Researcher: The target is a DUF3006 domain-containing protein from Oscillospiraceae.

Target sequence: MPEHNGKAGFVMTMILDRFEGDYAVLEISDETGSVLYKNLPADWLPEDAAEGDVLVKAEGRYAIDSYETEKRRAAAAEKLRAVQGEA

Starting antibody Fv: VH: EVQLQQSGAELARPGASVKLSCKASGYTFTKHAMQWVKQRPGQGLEWIGAITPRSGNARYIQNFKGKATLTADKSSSTAYMQLSSLASEDSAVYYCARSSDDNYTEGLAYWGQGTSVTVSS VL: DIVMTQSPASLSMAIGEKVTIRCITSTDLLLDVNWYQQKPGEPPKLLISEAYTRAPGVPSRFSSSGYGTDFVFTIENMLSEDVADYYCLQTVQIPYTFGGGTKLEIK

Backbone model:
Amino acid sequence: MPEHNGKAGFVMTMILDRFEGDYAVLEISDETGSVLYKNLPADWLPEDAAEGDVLVKAEGRYAIDSYETEKRRAAAAEKLRAVQGEA
Amino acid sequence: EVQLQQSGAELARPGASVKLSCKASGYTFTKHAMQWVKQRPGQGLEWIGAITPRSGNARYIQNFKGKATLTADKSSSTAYMQLSSLASEDSAVYYCARSSDDNYTEGLAYWGQGTSVTVSS
Amino acid sequence: DIVMTQSPASLSMAIGEKVTIRCITSTDLLLDVNWYQQKPGEPPKLLISEAYTRAPGVPSRFSSSGYGTDFVFTIENMLSEDVADYYCLQTVQIPYTFGGGTKLEIK
């Protein structure tokens, strides 16, 4: 079990993994890369949310983190290019 | 400050329906789901369902499908729960609640004062 | 649906004693367990969110720990004002589900 030293807040990364019916499945990961999945109603997300978007919950609402989303997608594209075309 | 003001006590006969209200203030009503919780006298808490005011869509735990109907009126910032075909097991206090503003938590931080429903034969 | 098995159902403790309440879940919850206190005639009050984080104004004698399926809520040095019912709640998926509750009384 992870040890918690009483400090408020720790960083969790939320990614919209997929939609299943009228529910969204979020991939939640911690700083170590451990991953679990969370379900919530799709209409709790912004209407323009898409699979692969990085989400944040701020002021009690889910929102798309456009900066982190683009950063994540750019990193994934770089990694794929390196594997496919590294020759 | 977030406040949830619920309607007053209801006394009903078996087979009747009642409609409970939960008026929200201190936040943008359409930006947060409203959740409902049942508590029978001397017993524990039971989650009923949630409504998304922006869309009007509601979700329910299986036991309350067909029993409870959740609606929301955006113009009055009020959520409603109708209970149909009332029976003695529906006698309870009913709460509306909203999730915390804290990041990464869905904990229900804001609660109405509760509405007592008594079903008497 | 996720089953939350809370124990004990009731507990009598003396002032100053340590209170321990457990919730065991049917599914791995990571940190998505929340703890509530409810005094007679009042709505529930959120004490701890996400297994570890005390809500604003909650005294440090209240704590919780756990990860996955086994969660523990603790009151160090019980006070008379801690007489209440206590509940865990999972918020991993809808439908949300509460534990059965623990009635805490003074011995």
């Amino acid at each position: 079990m992870p040890e918690h030293n009483g400090k408020a807040g720790f960083v969790m990364t939320m990614i919209l993994d997929r939609f299943e019916g009228d529910y969204a499945v979020l991939e939640i990961s911690d700083e170590t890369g451990s991953v679990l999945y969370k379900n919530l109603p799709a209409d709790w997300l912004p209407e323009d949310a898409a699979e692969g978007d990085v989400l944040v919950k701020a002021e009690g609402r889910y929102a798309i983190d456009s900066y982190e989303t683009e950063k994540r997608r750019a990193a994934a594209a770089e990694k794929l290019r390196a594997v496919q075309g590294e020759a | 400050e977030v406040q949830l003001q619920q309607s007053g006590a209801e006394l009903a006969r078996p087979g009747a329906s009642v409609k409970l209200s939960c008026k929200a203030s201190g936040y943008t009503f359409t930006k947060h789901a409203m959740q409902w919780v049942k508590q029978r006298p001397g017993q524990g808490l039971e989650w009923i369902g949630a409504i998304t005011p922006r869309s009007g869509n509601a979700r329910y735990i299986q036991n309350f499908k067909g029993k409870a109907t959740l609606t929301a009126d955006k113009s009055s910032s009020t959520a409603y729960m109708q209970l149909s075909s009332l029976a003695s097991e529906d006698s309870a206090v009913y709460y509306c609640a909203r999730s915390s503003d804290d990041n990464y938590t869905e904990g229900l931080a804001y609660w109405g004062q509760g509405t007592s429903v008594t079903v008497s034969s | 649906d996720i089953v939350m098995t809370q124990s004990p159902a009731s507990l009598s403790m003396a002032i100053g004693e340590k209170v321990t309440i457990r919730c065991i879940t049917s599914t791995d919850l990571l940190l998505d367990v929340n703890w509530y206190q409810q005094k007679p005639g009042e709505p529930p009050k959120l004490l701890i969110s996400e297994a570890y984080t005390r809500a604003p104004g909650v005294p440090s004698r209240f704590s919780s720990s756990g990860y996955g399926t086994d969660f523990v809520f603790t009151i160090e040095n019980m006070l008379s004002e801690d007489v209440a019912d206590y509940y865990c709640l999972q918020t991993v998926q809808i439908p949300y589900t509460f534990g059965g509750g623990t009635k805490l009384e003074i011995k």

Modeller: All structures and binding changes here are computed predictions, not experimental observations.

Researcher: Numbering each chain sequentially, the first trial puts isoleucine in place of heavy-chain Thr52. What happens?

Modeller: The threonine hydrogen-bonds to and lies against target Asp43 and Trp44. The mutation is favored by the calculation, giving us the current lead. The antibody shifts, and isoleucine settles against target Asp22, Tyr23 and Pro41. Heavy-chain Arg54 gains a salt bridge to target Asp43, while heavy-chain Ser55 and Asn57 hydrogen-bond to target Asp22. These gains probably outweigh the contacts lost elsewhere.

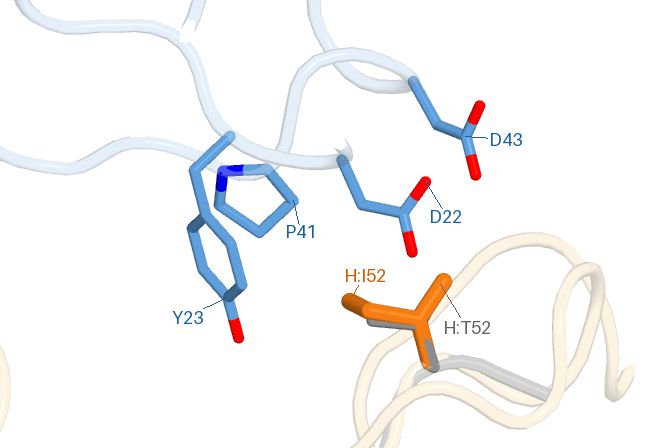
Isoleucine in place of heavy-chain Thr52 near target Asp22, Tyr23, Pro41 and Asp43, with the old side chain gray, the new orange and the target blue. Throughout, dashed lines are the polar contacts of just the one model drawn; the text follows the consensus of the predictions, so the two can differ.

Researcher: What about proline in place of heavy-chain Asp101, with glycine in place of light-chain Asp28?

Modeller: Asp101 makes a salt bridge and backbone hydrogen bond with target Arg61; Asp28 only grazes target Ser34 and Leu36. The modelled interaction is essentially unchanged, so neither is kept. Proline rests on target Trp44, perhaps offsetting the lost bridge, and glycine contributes little contact.

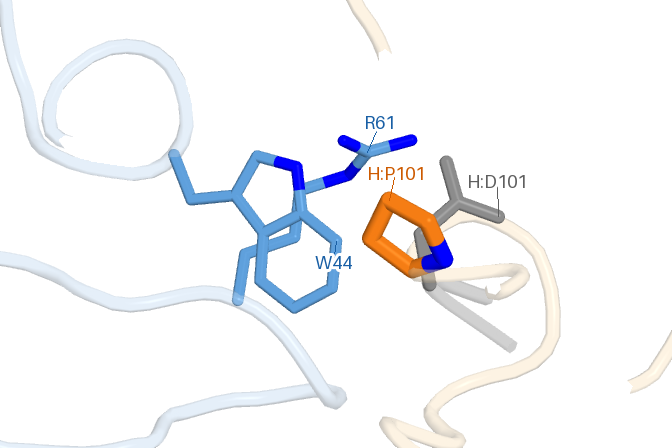
Proline in place of heavy-chain Asp101, with target Trp44 and Arg61.

Researcher: And lysine in place of heavy-chain Ile52, plus leucine in place of heavy-chain Ser99?

Modeller: Ile52 sits against target Asp22, Tyr23 and Pro41, and Ser99 against target Trp44. The calculation disfavors the pair. Lysine bridges to target Asp43 but leaves Tyr23 and Pro41, and leucine finds no stable contact. Either loss of packing could be responsible.

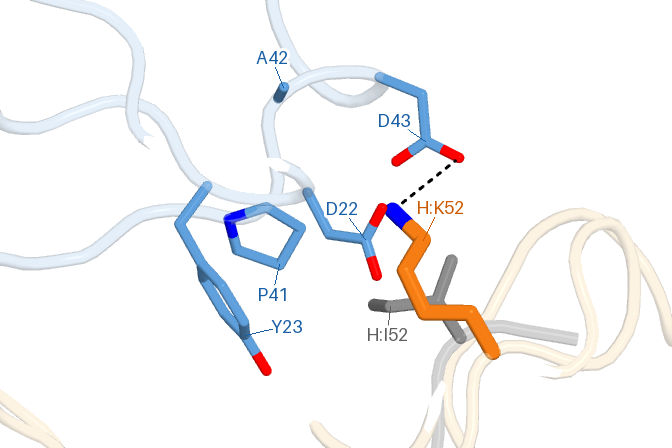
Lysine in place of heavy-chain Ile52, with target Asp22, Tyr23, Pro41 and Asp43.

Researcher: How does asparagine fare in place of heavy-chain Arg54?

Modeller: The arginine forms that salt bridge with target Asp43. The modelled interaction gets weaker. Asparagine has no lasting partner, and the antibody shifts, recovering some starting contacts but losing the hydrogen bonds to target Asp22. The long, positive side chain seems to anchor the lead's pose.

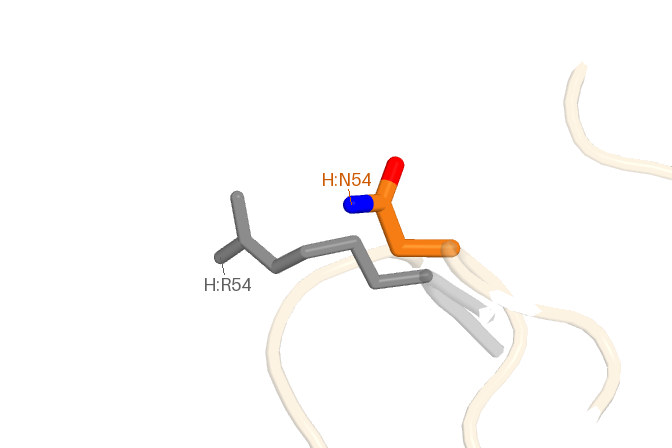
Asparagine in place of heavy-chain Arg54, with no target residue near enough to draw.

Researcher: Next is lysine in place of heavy-chain Asp101, with tyrosine in place of light-chain Val92.

Modeller: Asp101 pairs with target Arg61. Val92 touches target Leu36 and Lys38 and shares a backbone hydrogen bond with target Asn39. This combination is strongly disfavored by the calculation. No reliable pose emerges, so charge repulsion from lysine and crowding by tyrosine are only guesses.

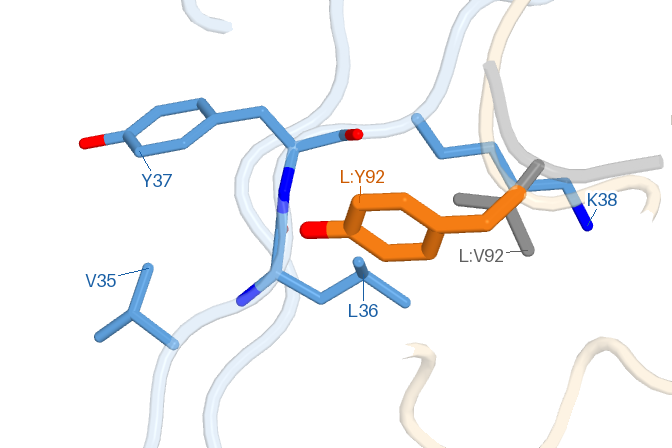
Tyrosine in place of light-chain Val92, with target Val35, Leu36, Tyr37 and Lys38.

Researcher: Suppose we take arginine in place of heavy-chain Asn57 and lysine in place of light-chain Val92?

Modeller: Asn57 hydrogen-bonds to target Asp22, and Val92 lies beside target Leu36 and Lys38. The modelled interaction gets much weaker, again without a trustworthy pose. Lysine might repel target Lys38, but its effect cannot be separated from the arginine's.

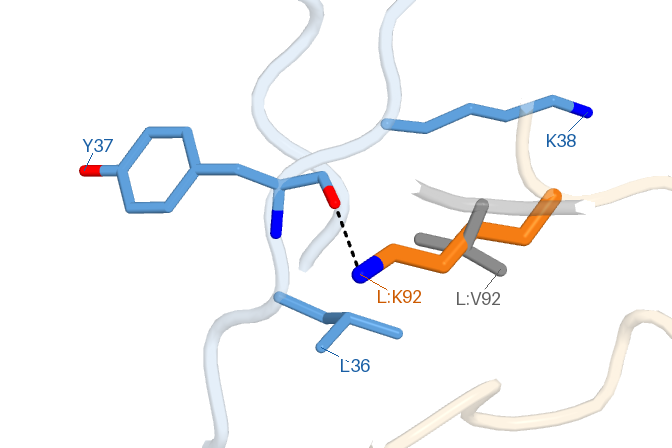
Lysine in place of light-chain Val92, with target Leu36, Tyr37 and Lys38.

Researcher: What of threonine in place of heavy-chain Asp101, with phenylalanine in place of light-chain Leu30?

Modeller: Asp101 has its bridge to target Arg61, while Leu30 touches target Met12, Ile28 and Leu36. The modelled interaction gets stronger, and both mutations enter the current lead. Threonine rests on target Trp44. Phenylalanine keeps leucine's partners and adds target Ser29, Asp30, Ser34 and Val35. Broader coverage of these strands plausibly helps, though neither mutation is isolated.

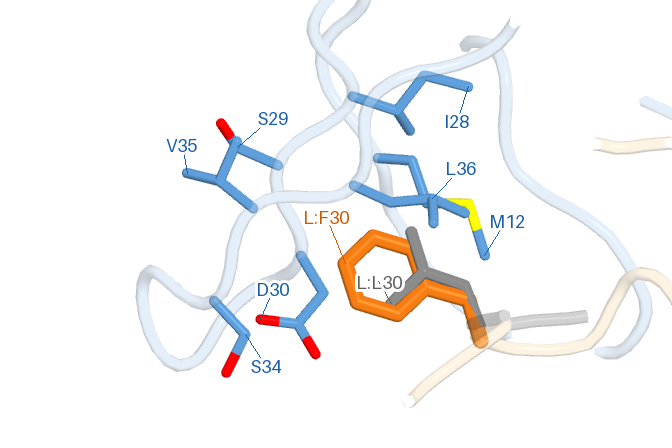
Phenylalanine in place of light-chain Leu30, with target Met12, Ile28, Ser29, Asp30, Ser34, Val35 and Leu36.

Researcher: And leucine in place of light-chain Val92, alone?

Modeller: Valine contacts target Leu36, Lys38 and the Asn39 backbone. The calculation shows no real preference, so valine stays. Leucine preserves all three contacts, suggesting that a slightly larger aliphatic side chain fits.

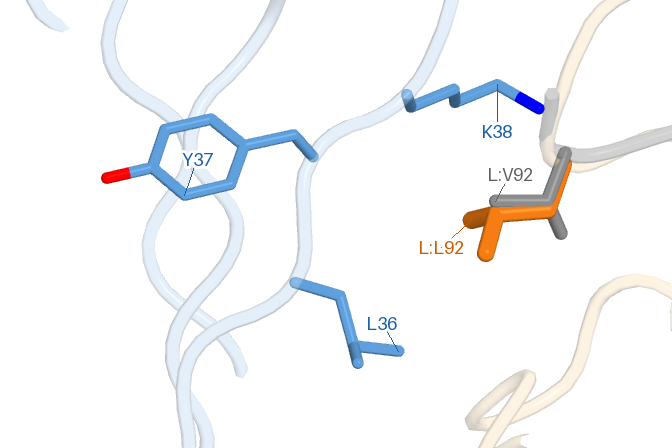
Leucine in place of light-chain Val92, with target Leu36, Tyr37 and Lys38.

Researcher: Now proline in place of heavy-chain Ala50, with aspartate in place of heavy-chain Ser55?

Modeller: Ala50 brushes target Tyr23, and Ser55 hydrogen-bonds to target Asp22. The calculation heavily disfavors this pair. Proline presses on Tyr23, but heavy-chain Ile52 loses that contact, and two hydrogen bonds to target Trp44 disappear. Aspartate puts negative charge beside target Asp22. Repulsion is a likely cause, although proline may also disturb the backbone.

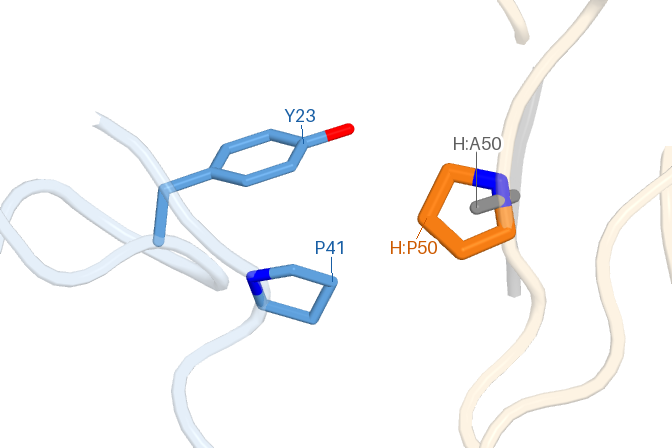
Proline in place of heavy-chain Ala50, with target Tyr23 and Pro41.

Researcher: What does aspartate do in place of heavy-chain Glu106?

Modeller: The glutamate bridges target Lys38 and Lys57, touches target Trp44 and hydrogen-bonds to target Tyr62. The modelled interaction holds level, and glutamate remains. Aspartate reproduces these contacts, so either length apparently delivers the charge.

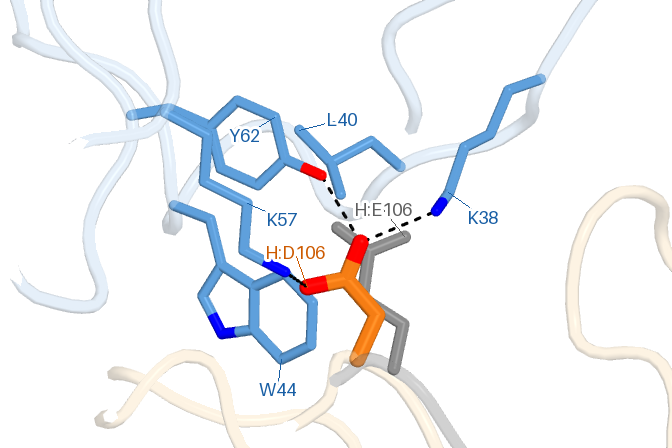
Aspartate in place of heavy-chain Glu106, with target Lys38, Trp44, Lys57 and Tyr62.

Researcher: And methionine in place of light-chain Phe30?

Modeller: The ring covers the target patch around Met12, Ile28 and Leu36. The calculation rates the two about equally, and phenylalanine stays. Methionine keeps every partner except target Met12, so aromaticity seems unnecessary.

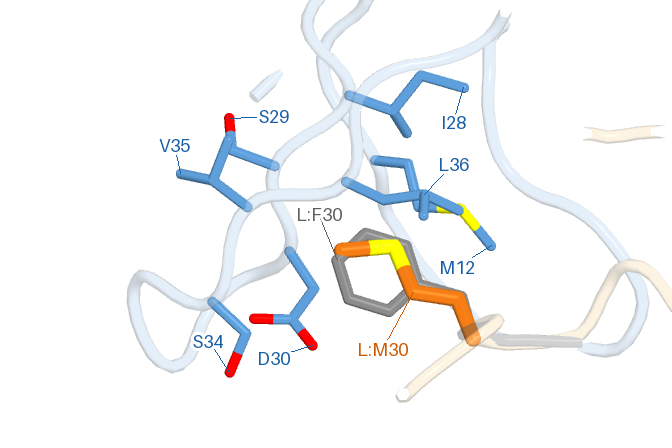
Methionine in place of light-chain Phe30, with target Met12, Ile28, Ser34 and Leu36.

Researcher: How about threonine in place of light-chain Asp32?

Modeller: Asp32 forms a salt bridge with target Lys38. The modelled interaction hardly moves, leaving the current lead as it is. Threonine makes no consistent contact. The bridge may be dispensable because heavy-chain Glu106 also pairs with that lysine.

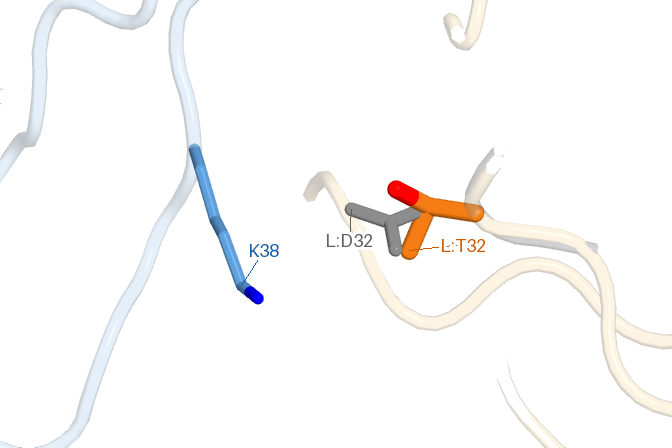
Threonine in place of light-chain Asp32, with target Lys38.

Researcher: Then tryptophan in place of light-chain Phe30, with phenylalanine in place of light-chain Tyr52?

Modeller: Phe30 covers its strand patch, and Tyr52 lies against target Ala8 and Phe10. Together they are disfavored by the calculation. Tryptophan reaches the same partners, whereas the new Phe52 merely skims target Gly6 and Lys7. That lost packing may explain it, but tryptophan's bulk could contribute.

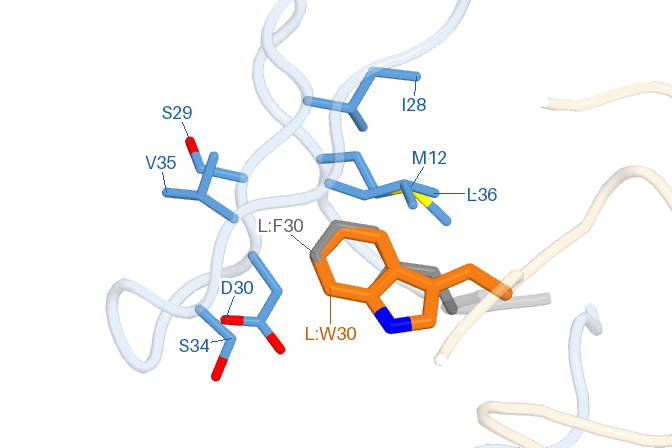
Tryptophan in place of light-chain Phe30, with target Met12, Ile28, Ser34 and Leu36.

Researcher: What about phenylalanine in place of heavy-chain Thr30, with asparagine in place of heavy-chain Ser55?

Modeller: Thr30 scarcely reaches target Asp43, and Ser55 hydrogen-bonds to target Asp22. The modelled interaction weakens. Phenylalanine remains peripheral and asparagine keeps the bond. Heavy-chain Lys31 loses a backbone hydrogen bond to target Trp44, but that also happens harmlessly with light-chain Leu92, so the contacts offer no clear explanation.

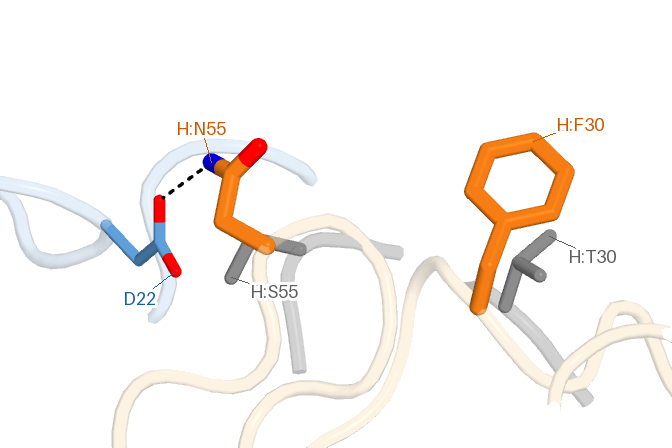
Asparagine in place of heavy-chain Ser55 and phenylalanine in place of heavy-chain Thr30, with target Asp22.

Researcher: And isoleucine in place of light-chain Leu31?

Modeller: Leucine touches target Lys7, Phe10 and Met12. The calculation is indifferent, so leucine stays. Isoleucine meets the same residues, suggesting that branching matters little here.

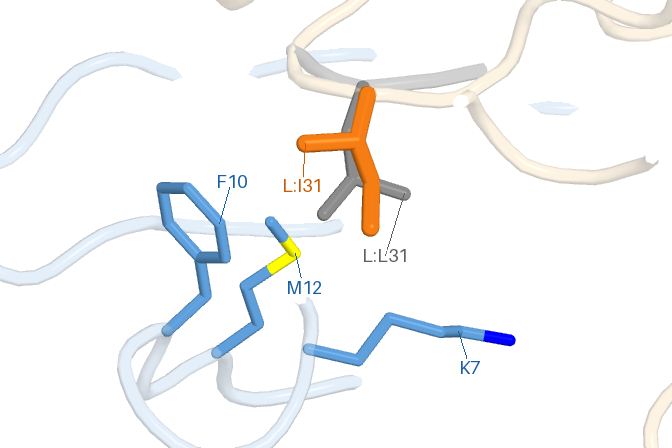
Isoleucine in place of light-chain Leu31, with target Lys7, Phe10 and Met12.

Researcher: What about glutamate in place of light-chain Leu31?

Modeller: Against leucine's same three contacts, the modelled interaction is again about unchanged, and the mutation is not kept. Glutamate leaves target Phe10 but touches target Gly6 and hydrogen-bonds to the target Lys7 backbone, perhaps an even trade.

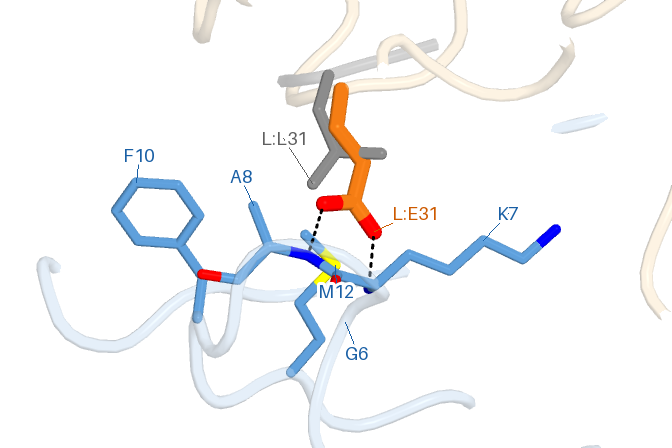
Glutamate in place of light-chain Leu31, with target Gly6, Lys7, Phe10 and Met12.

Researcher: Which design is best overall?

Modeller: The one with heavy-chain Ile52 and Thr101 and light-chain Phe30. Its modelled interaction is much stronger than the starting design's, and its interface is confidently predicted.

Final sequence: VH: EVQLQQSGAELARPGASVKLSCKASGYTFTKHAMQWVKQRPGQGLEWIGAIIPRSGNARYIQNFKGKATLTADKSSSTAYMQLSSLASEDSAVYYCARSSTDNYTEGLAYWGQGTSVTVSS VL: DIVMTQSPASLSMAIGEKVTIRCITSTDLFLDVNWYQQKPGEPPKLLISEAYTRAPGVPSRFSSSGYGTDFVFTIENMLSEDVADYYCLQTVQIPYTFGGGTKLEIK

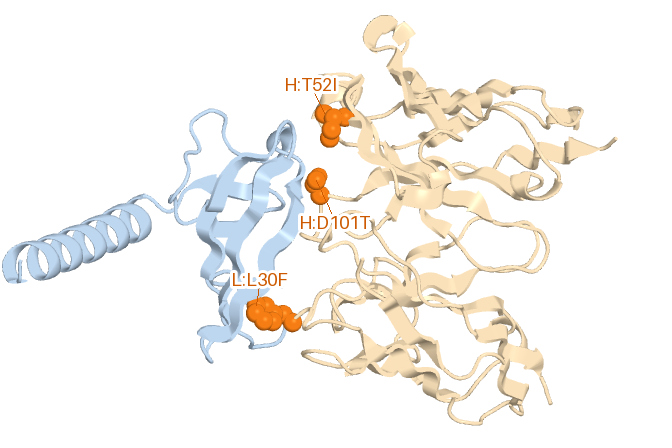
The final complex, with the target pale blue, the antibody pale orange and changed side chains as orange spheres.

Researcher: What does this target want from a binder?

Modeller: Around target Asp22, Tyr23 and Asp43, the predictions favor nonpolar isoleucine at heavy-chain 52, positive arginine at 54, and the neutral hydrogen-bonding Ser55 and Asn57. Heavy-chain Ser99 and Thr101 meet target Trp44, while either acid at heavy-chain 106 serves target Lys38 and Lys57.

On the light chain, they favor phenylalanine or methionine at 30 over target Ile28 and Leu36, valine or leucine at 92, and keeping Tyr52. Light-chain 31 and 32 look more forgiving.

The predictions argue against replacing heavy-chain Arg54 with a short neutral residue. Less certainly, since these come from paired mutations, they discourage negative charge beside target Asp22, proline at heavy-chain 50, lysine at heavy-chain 52, and tyrosine or lysine at light-chain 92.